Designing a nanobody against a HypC family chaperone

A methionine in a loop, followed by two leucines, marked the binding site on the target, a HypC/HybG/HupF family hydrogenase formation chaperone from Pseudodesulfovibrio. Every structure and outcome described here came from a model's prediction, not from an experiment.

Target sequence: MCLAVPAEVLSIDGDIAVCRVAQGRTTVKASLMLLPRMPVPGEFVIIHAGFALRVVDRKAAEETLRVLSESVESPQGASAEG

Starting nanobody: QVQLVESGGGLVQAGGSLRLSCAASGRDLSISAAGWFRQAPGKERESVAAISIYLGWIHYADSVKGRFTISRDNSKNTVYLQMNSLKPEDTAVYYCAANFPDPESKSSFHKYWGQGTQVTVSS

Structure prediction before any mutation:
Amino acid sequence: MCLAVPAEVLSIDGDIAVCRVAQGRTTVKASLMLLPRMPVPGEFVIIHAGFALRVVDRKAAEETLRVLSESVESPQGASAEG
Amino acid sequence: QVQLVESGGGLVQAGGSLRLSCAASGRDLSISAAGWFRQAPGKERESVAAISIYLGWIHYADSVKGRFTISRDNSKNTVYLQMNSLKPEDTAVYYCAANFPDPESKSSFHKYWGQGTQVTVSS
Repeated sequence: MCLAVPAEVLSIDGDIAVCRVAQGRTTVKASLMLLPRMPVPGEFVIIHAGFALRVVDRKAAEETLRVLSESVESPQGASAEG
Repeated sequence: QVQLVESGGGLVQAGGSLRLSCAASGRDLSISAAGWFRQAPGKERESVAAISIYLGWIHYADSVKGRFTISRDNSKNTVYLQMNSLKPEDTAVYYCAANFPDPESKSSFHKYWGQGTQVTVSS
């Protein structure tokens, strides 16, 4: 089972958001169709199968990403970039 | 202006099948995304399946994966949910929702909802 990493909403065009994954490394598109409300840029969402499933708490999302970035801080950990 | 109408609900025995339809009406309709949601008594509404026309992607909730299929008719603004191997826990009011691009604002997201159709699965 893959745990989804929080993604930051960068921009929205219609029902599609462009989201940053892994804090500035990769962007992906996600459909907003399943969310209970429209997010705003700067909010975080959980993406699965190309759909944003829920908006997550910003502080919790930032803490998760901070913890993940500490896990990849070593050069020998380049395989864990993501 | 834009109206969604669900149909195809009803009472069915466990193990049976139903096909829900969601028809959109109005001029210049271009569904960009659609989804099916359900709400059982005393529970929160949950997503069941969704399709993004722009991205070409489909999502299913884990609880329905392999049993339900979302689809659409290219010649109509109609979205379907084929429900097979139905279980009593699938009993709920099923709602469709769809996004139609606003002609005046292409960046807007306006999710329109149907009124719901009851699905009851008896053991």

Numbering ran sequentially along each chain, without an antibody scheme. The methionine was the target's Met33, and the site also included its Asp13 and Asp15 and a strand bearing Phe51. Changes were always made in the binder. Each design was built from, and compared with, the current lead, initially the starting nanobody.

1. With Ala34 to Pro in CDR1 and Phe109 to Met in CDR3, the binder was predicted to perform worse than the current lead. Phe109 had rested against the target's Asp15, Leu32, Met33 and Met38, while Ala34 grazed Met33. The variant could not be placed reliably, so its contacts offered no explanation, and both changes were dropped.

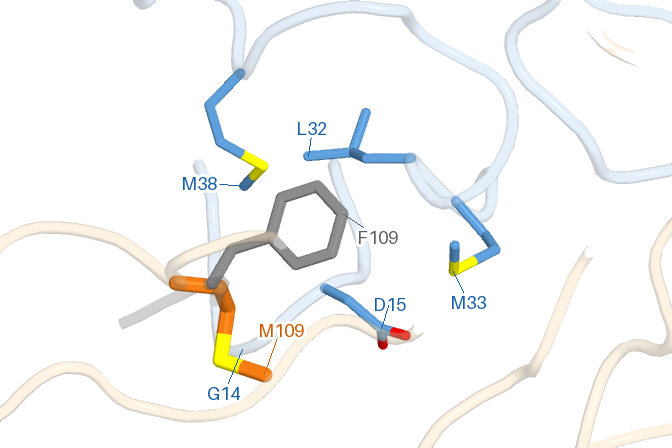
Phe109 to Met near the target's Asp15, Leu32, Met33 and Met38, with the old side chain gray, the new one orange and target residues blue. Here and below, any dashes link polar atoms that lie close in one sampled model; the text goes by what most predictions agree on, which may be fewer bonds.

2. Ser32 to Tyr and Gly35 to Ser, both in CDR1, weakened predicted binding. Ser32 had hydrogen-bonded to the target's Asp15, and Gly35 had lightly touched its Met33. No dependable pose emerged. A tyrosine's hydroxyl lies much farther out than a serine's, which may have spoiled that bond. The current lead stayed.

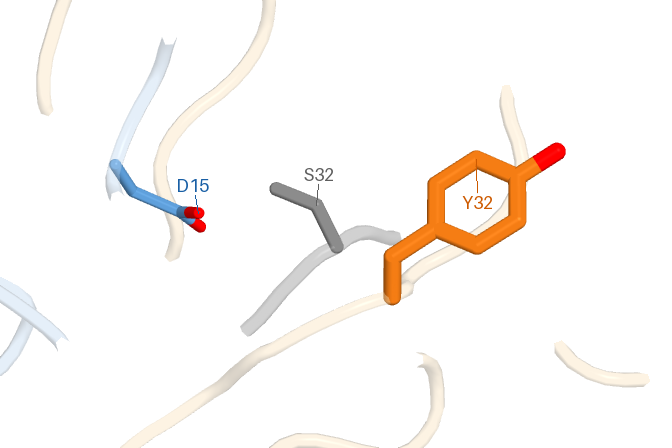
Ser32 to Tyr beside the target's Asp15, with the variant laid onto the earlier pose.

3. The variant with Trp57 to Ser in CDR2 and Lys111 to Val in CDR3 roughly kept its predicted affinity. Position 57 traded the target's Lys29 and Gly50 for Phe51. Val111 still touched the target's Met33 but could not make lysine's hydrogen bonds to the Met33 and Leu35 backbone. Either the losses mattered little or gains offset them. Neither change was kept.

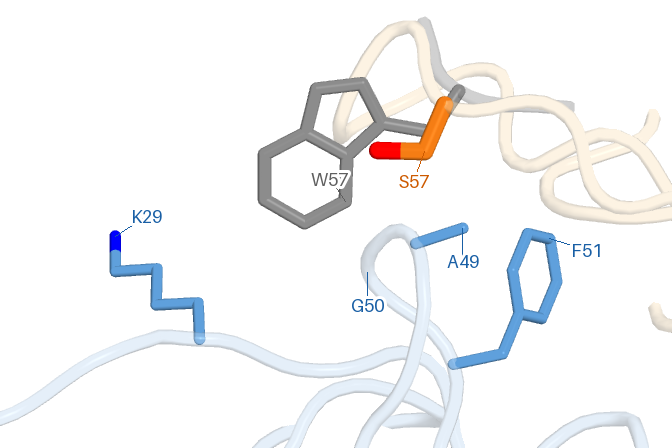
Trp57 to Ser near the target's Lys29, Ala49, Gly50 and Phe51.

4. Gly35 to His in CDR1 with Ser107 to His in CDR3 was predicted to be affinity-reducing. Ser107 had shared a backbone hydrogen bond with the target's Gly14, and Gly35 lay at the edge of its Met33. Either ring might have caused crowding, but the pose was too uncertain to tell. The pair was discarded.

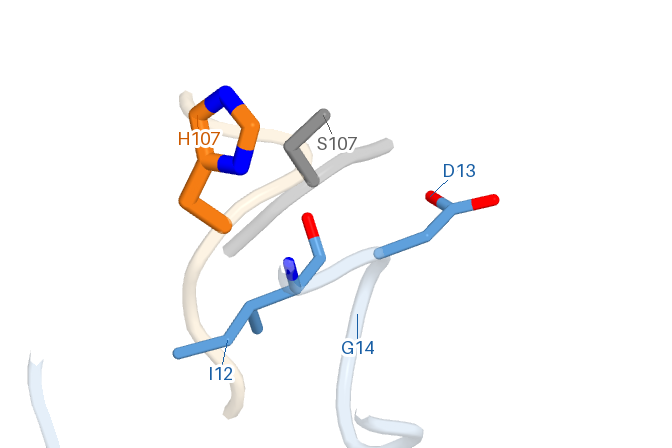
Ser107 to His near the target's Ile12, Asp13 and Gly14.

5. With Ala33 to Val in CDR1 and Ala98 to Leu in CDR3, the modelled binder did worse than the current lead. Both alanines had touched the target's Met33, Ala98 only faintly. The model found no trustworthy arrangement, perhaps because branched side chains took space the methionine needed. Both alanines stayed.

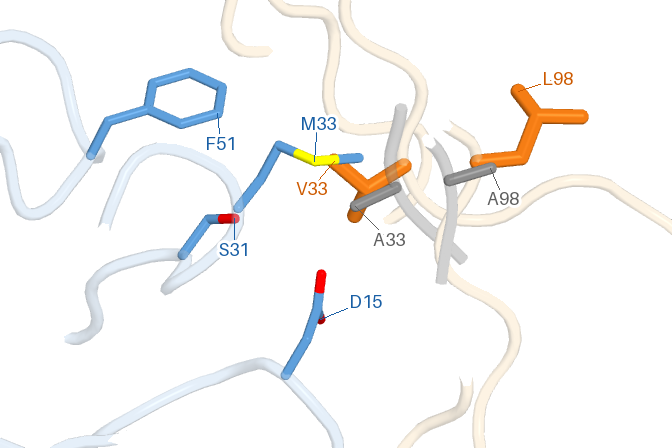
Ala33 to Val and Ala98 to Leu near the target's Asp15, Ser31, Met33 and Phe51.

6. Pro101 to Arg and Phe109 to Arg, both in CDR3, strengthened predicted binding. Pro101 had made no lasting contact, whereas Arg101 just reached the target's Asp13. Of the phenylalanine's partners, Arg109 kept only the target's Met38, and the binder's Asn99 lost its hydrogen bond to the target's Asp15. These contacts hardly explained the gain, though positive charge plausibly suited the two aspartates. This design became the current lead.

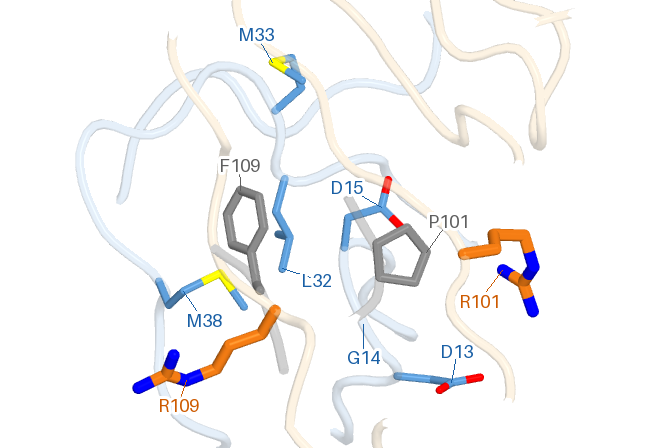
Phe109 to Arg and Pro101 to Arg near the target's Asp13, Asp15, Met33 and Met38.

7. The variant with Asn99 to Gln and Ser107 to Asn, both in CDR3, gained predicted affinity. Gln99 lay against the target's Asp15 and Met33 as asparagine had, and position 107 had no stable partner before or after. The binder's Arg101 now settled against the target's Asp13, so the benefit may have come indirectly through the loop's shape. Both changes were carried forward.

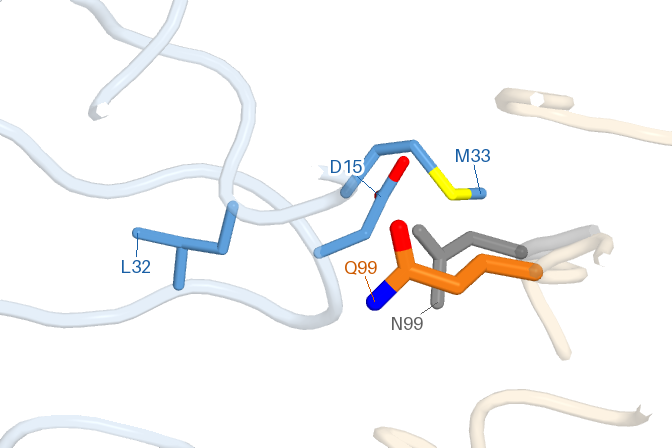
Asn99 to Gln beside the target's Asp15, Leu32 and Met33.

8. Trp57 to Ala in CDR2 with Asp102 to Tyr in CDR3 was computed to be affinity-enhancing. The tryptophan had covered the target's Ala49, Gly50 and Phe51, while alanine met only Phe51. Neither residue at 102 held a contact. Less bulk may have eased the fit, or removing a negative charge may have helped near an acidic loop. The pair entered the current lead.

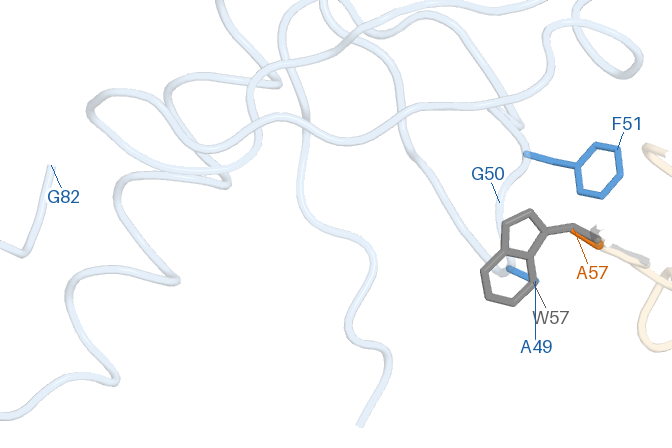
Trp57 to Ala near the target's Ala49, Gly50 and Phe51.

9. With Ser32 to Tyr in CDR1 and Ile58 to Thr in CDR2, predicted performance fell far below the current lead. Thr58, like isoleucine, skimmed the target's Ala49 and Phe51. Tyr32 lost the hydrogen bond to the target's Asp15, and the binder's Arg101 lost one to the target's Asp13 backbone. Disruption at the acidic loop seemed the likelier cause. The design was rejected.

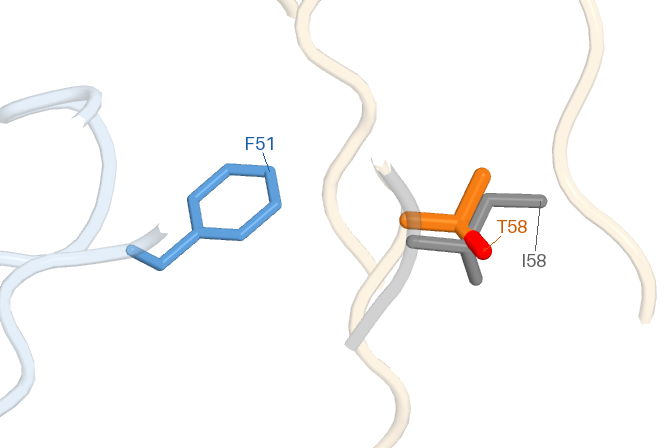
Ile58 to Thr near the target's Phe51.

10. Ala33 to His in CDR1 and Ala57 to Trp in CDR2 greatly weakened predicted binding. The binder shifted: position 33 moved from the target's Met33 to Phe51, and position 57 from Phe51 to Ala49 and Gly50. The binder's Ser32 lost the target's Asp15, and its Tyr54 and Leu55 lost the target's Ile16. Earlier leads had accommodated Trp57, which cast suspicion on the histidine. Neither was kept.

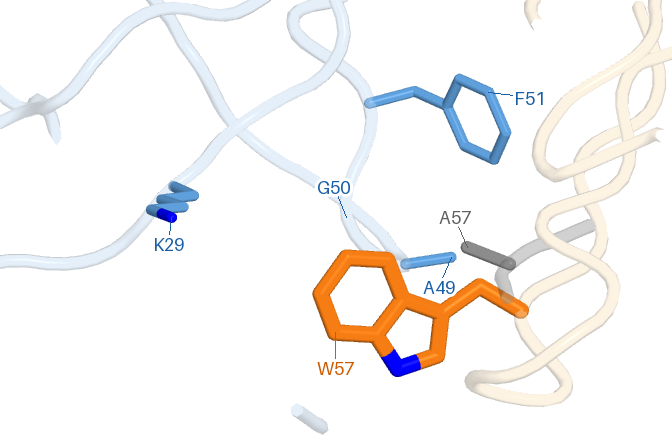
Ala57 to Trp near the target's Lys29, Ala49, Gly50 and Phe51.

11. The variant with Leu55 to Phe in CDR2 and Arg109 to Ala in CDR3 suffered a large loss of predicted affinity. Phe55 retained the target's Ile16, Lys29 and Ala30 but missed Ser31. Arg109 had by now spanned the target's Ile12, Gly14 and Met38, whereas alanine reached only Met38. Lost reach, lost charge or an ill-fitting ring could each have contributed. The current lead stood.

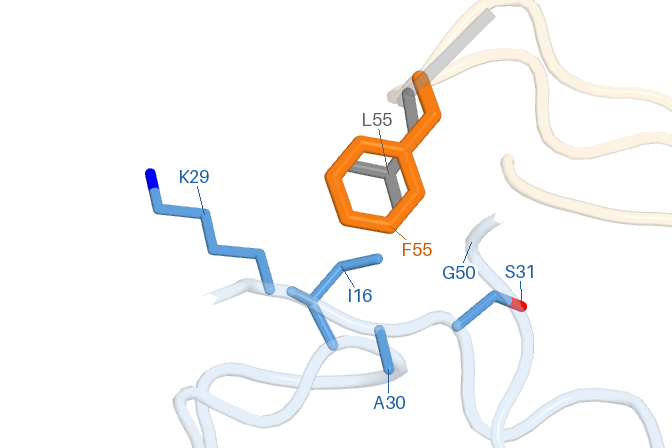
Leu55 to Phe near the target's Ile16, Lys29, Ala30 and Ser31.

12. Ala33 to Leu in CDR1 with Ala50 to Val in CDR2 was predicted to be strongly affinity-reducing. Ala33 had sat against the target's Met33, and Ala50 against its Leu34 and Phe51. The variant had no credible pose and was dropped. Every enlargement at binder position 33 had accompanied a loss, suggesting a tight space, though none was tested alone.

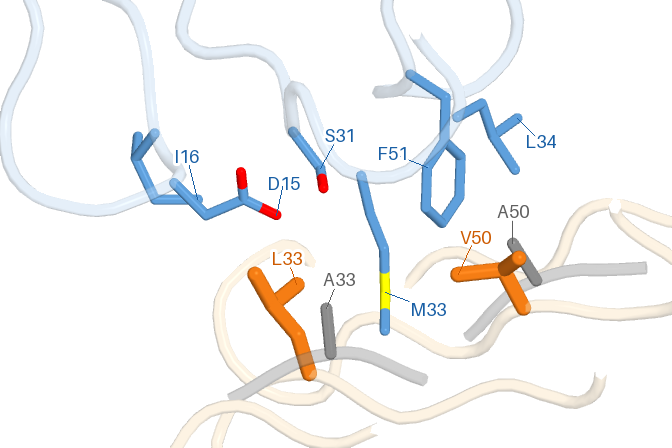
Ala33 to Leu and Ala50 to Val near the target's Met33, Leu34 and Phe51.

13. With Leu55 to Val in CDR2 and Lys111 to Arg in CDR3, the binder was expected to perform worse than the current lead. Arg111 preserved lysine's hydrogen bonds to the backbone of the target's Met33 and Leu35. The shorter valine kept the target's Ala30 and Ser31 but no longer reached Ile16 or Lys29, making it the likelier cause. Both changes were set aside.

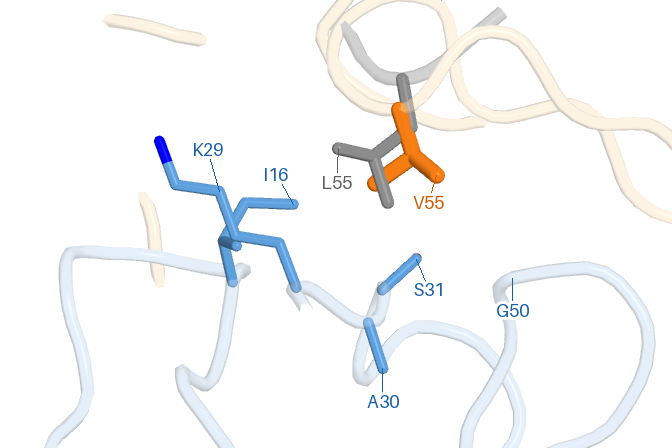
Leu55 to Val near the target's Ile16, Lys29, Ala30 and Ser31.

14. Ala34 to Met in CDR1 and Lys111 to Arg in CDR3 left predicted binding essentially unchanged. Met34 only brushed the target's Met33, as alanine had, and Arg111 kept the backbone bonds. The binder's Arg101 and Tyr102 gained hydrogen bonds to the target's Asp15 and Asp13, respectively, while its Phe37 and Arg109 lost the target's Met33 and Gly14. These shifts may have cancelled. The current lead remained.

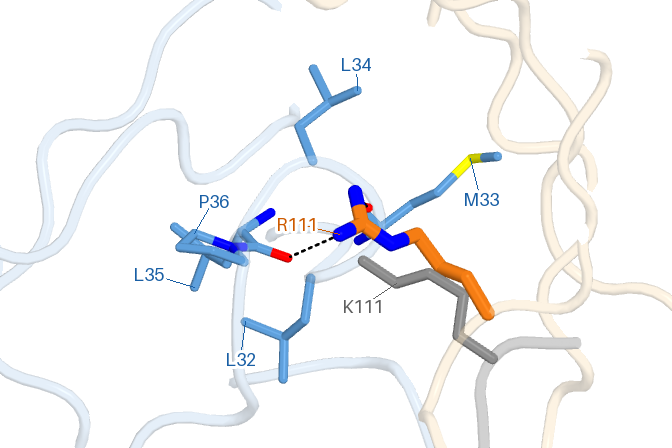
Lys111 to Arg beside the target's Met33, Leu34 and Leu35.

15. The variant with Leu55 to Lys in CDR2 and Arg109 to His in CDR3 lost predicted affinity. Lys55 gave up leucine's whole patch, perhaps repelled by the target's Lys29, and His109 kept only the target's Met38. The binder's Arg101 also lost its salt bridges to the target's Asp13 and Asp15. With both regions disturbed, blame could not be divided. Neither change was adopted.

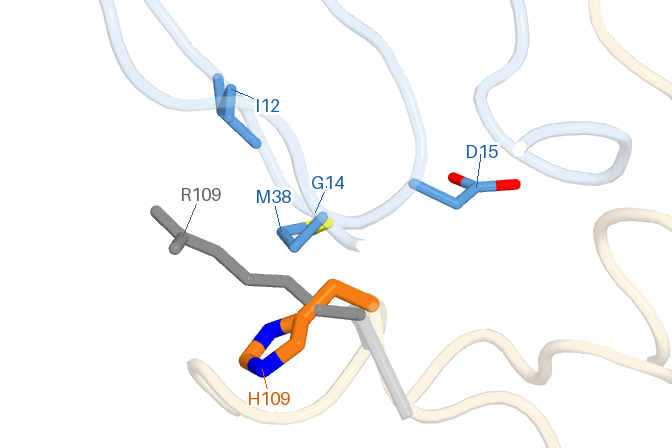
Arg109 to His near the target's Ile12, Gly14, Asp15 and Met38.

16. Arg101 to Leu with Ser108 to Thr, both in CDR3, was modelled as affinity-reducing. Arg101 had formed salt bridges with the target's Asp13 and Asp15 and a hydrogen bond to the Asp13 backbone, and uncharged leucine replaced none of these. Thr108 lost only faint contacts with the target's Gly14 and Asp15, so the arginine probably mattered more. The pair was dropped.

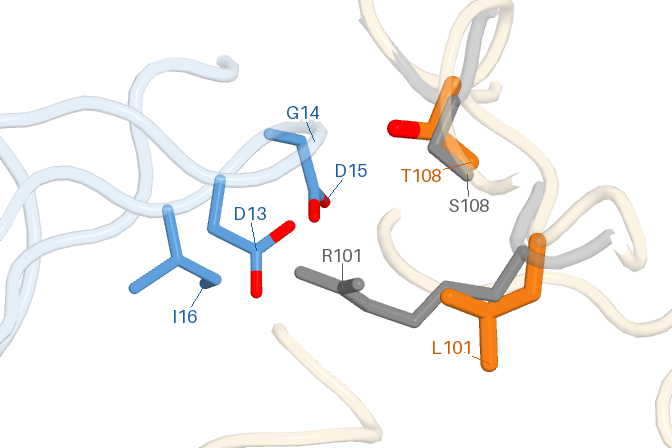
Arg101 to Leu and Ser108 to Thr near the target's Asp13, Gly14 and Asp15.

17. With Ala57 to Leu in CDR2 and Arg101 to Leu in CDR3, predicted performance was below the current lead. Position 57 exchanged the target's Phe51 for Gly50, and Leu101 again found no partner. A second loss sharing this change supported the inference that the acidic loop favored arginine. The current lead was retained.

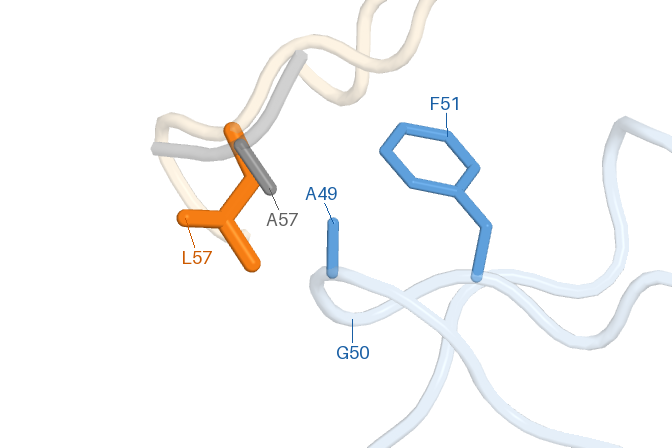
Ala57 to Leu near the target's Ala49, Gly50 and Phe51.

18. Ser52 to Gly and Leu55 to Pro, both in CDR2, sharply weakened predicted binding. Gly52 scarcely met the target's Phe51, against which serine had rested, and Pro55 lost all of leucine's contacts. The binder's Arg101 also lost its salt bridge to the target's Asp15. Flexible glycine and rigid proline could each have reshaped CDR2. Both were discarded.

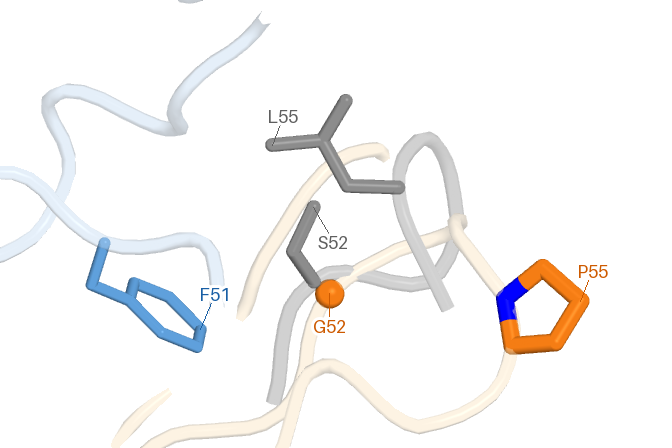
Leu55 to Pro and Ser52 to Gly near the target's Phe51, with the old binder laid onto the new pose.

19. The variant with Ala34 to Arg in CDR1 and Lys111 to Arg in CDR3 kept about the same predicted affinity. Arg34 remained marginal to the target's Met33, Arg111 held the backbone bonds, and the surrounding shifts repeated those of design 14. The side chain at binder position 34 probably pointed away from the interface. The current lead was unchanged.

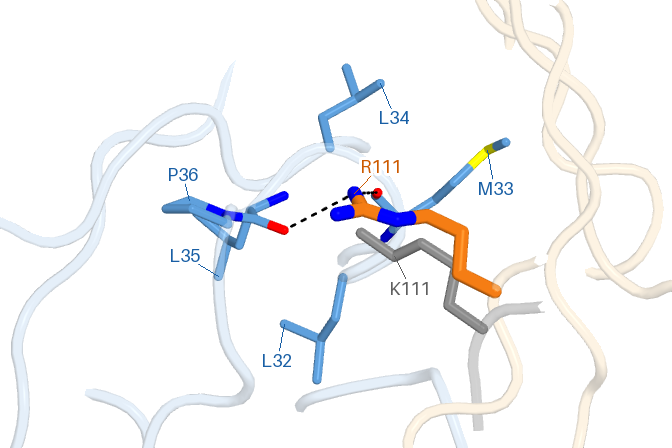
Lys111 to Arg near the target's Leu32, Met33, Leu34 and Leu35.

Design 8 was the best overall, carrying Trp57 to Ala, Asn99 to Gln, Pro101 to Arg, Asp102 to Tyr, Ser107 to Asn and Phe109 to Arg. It was predicted to bind far better than the starting nanobody, with moderate confidence in its interface.

Final sequence: QVQLVESGGGLVQAGGSLRLSCAASGRDLSISAAGWFRQAPGKERESVAAISIYLGAIHYADSVKGRFTISRDNSKNTVYLQMNSLKPEDTAVYYCAAQFRYPESKNSRHKYWGQGTQVTVSS

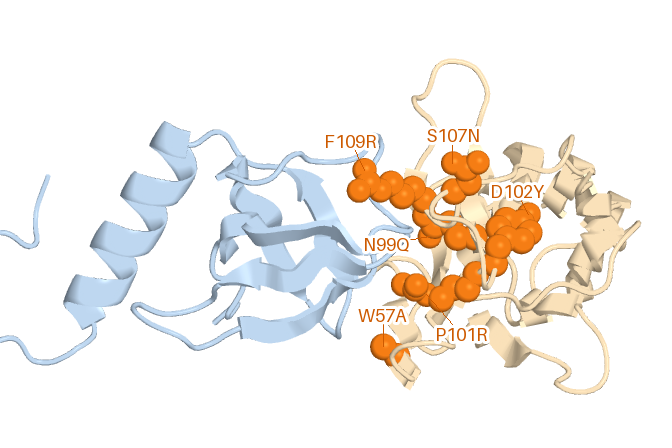
The whole final complex, with the target pale blue, the binder pale orange and side chains that differ from the start as orange spheres.

Because changes came in pairs, the preferences at single positions remained inferences. At the target's Asp13 and Asp15, the predictions favored a positively charged CDR3, with Arg101 forming salt bridges and Arg109 stretching across the target's nearby Ile12, Gly14 and Met38. A small hydrogen-bonding Ser32 completed that side.

Around the target's Met33, Leu34 and Phe51, they favored small binder residues at 33, 50, 52 and 57, supported by Phe37, His59 and Gln99. Leucine at 55 best fitted the target's Ile16 and Lys29 to Ser31. Lysine or arginine at 111 could bond to the target's backbone, though this was not shown to be essential.

The predictions argued against bulk at binder positions 32 and 33, against replacing Leu55, against giving up the arginines at 101 and 109, and against proline in the contacting loops at 34 or 55.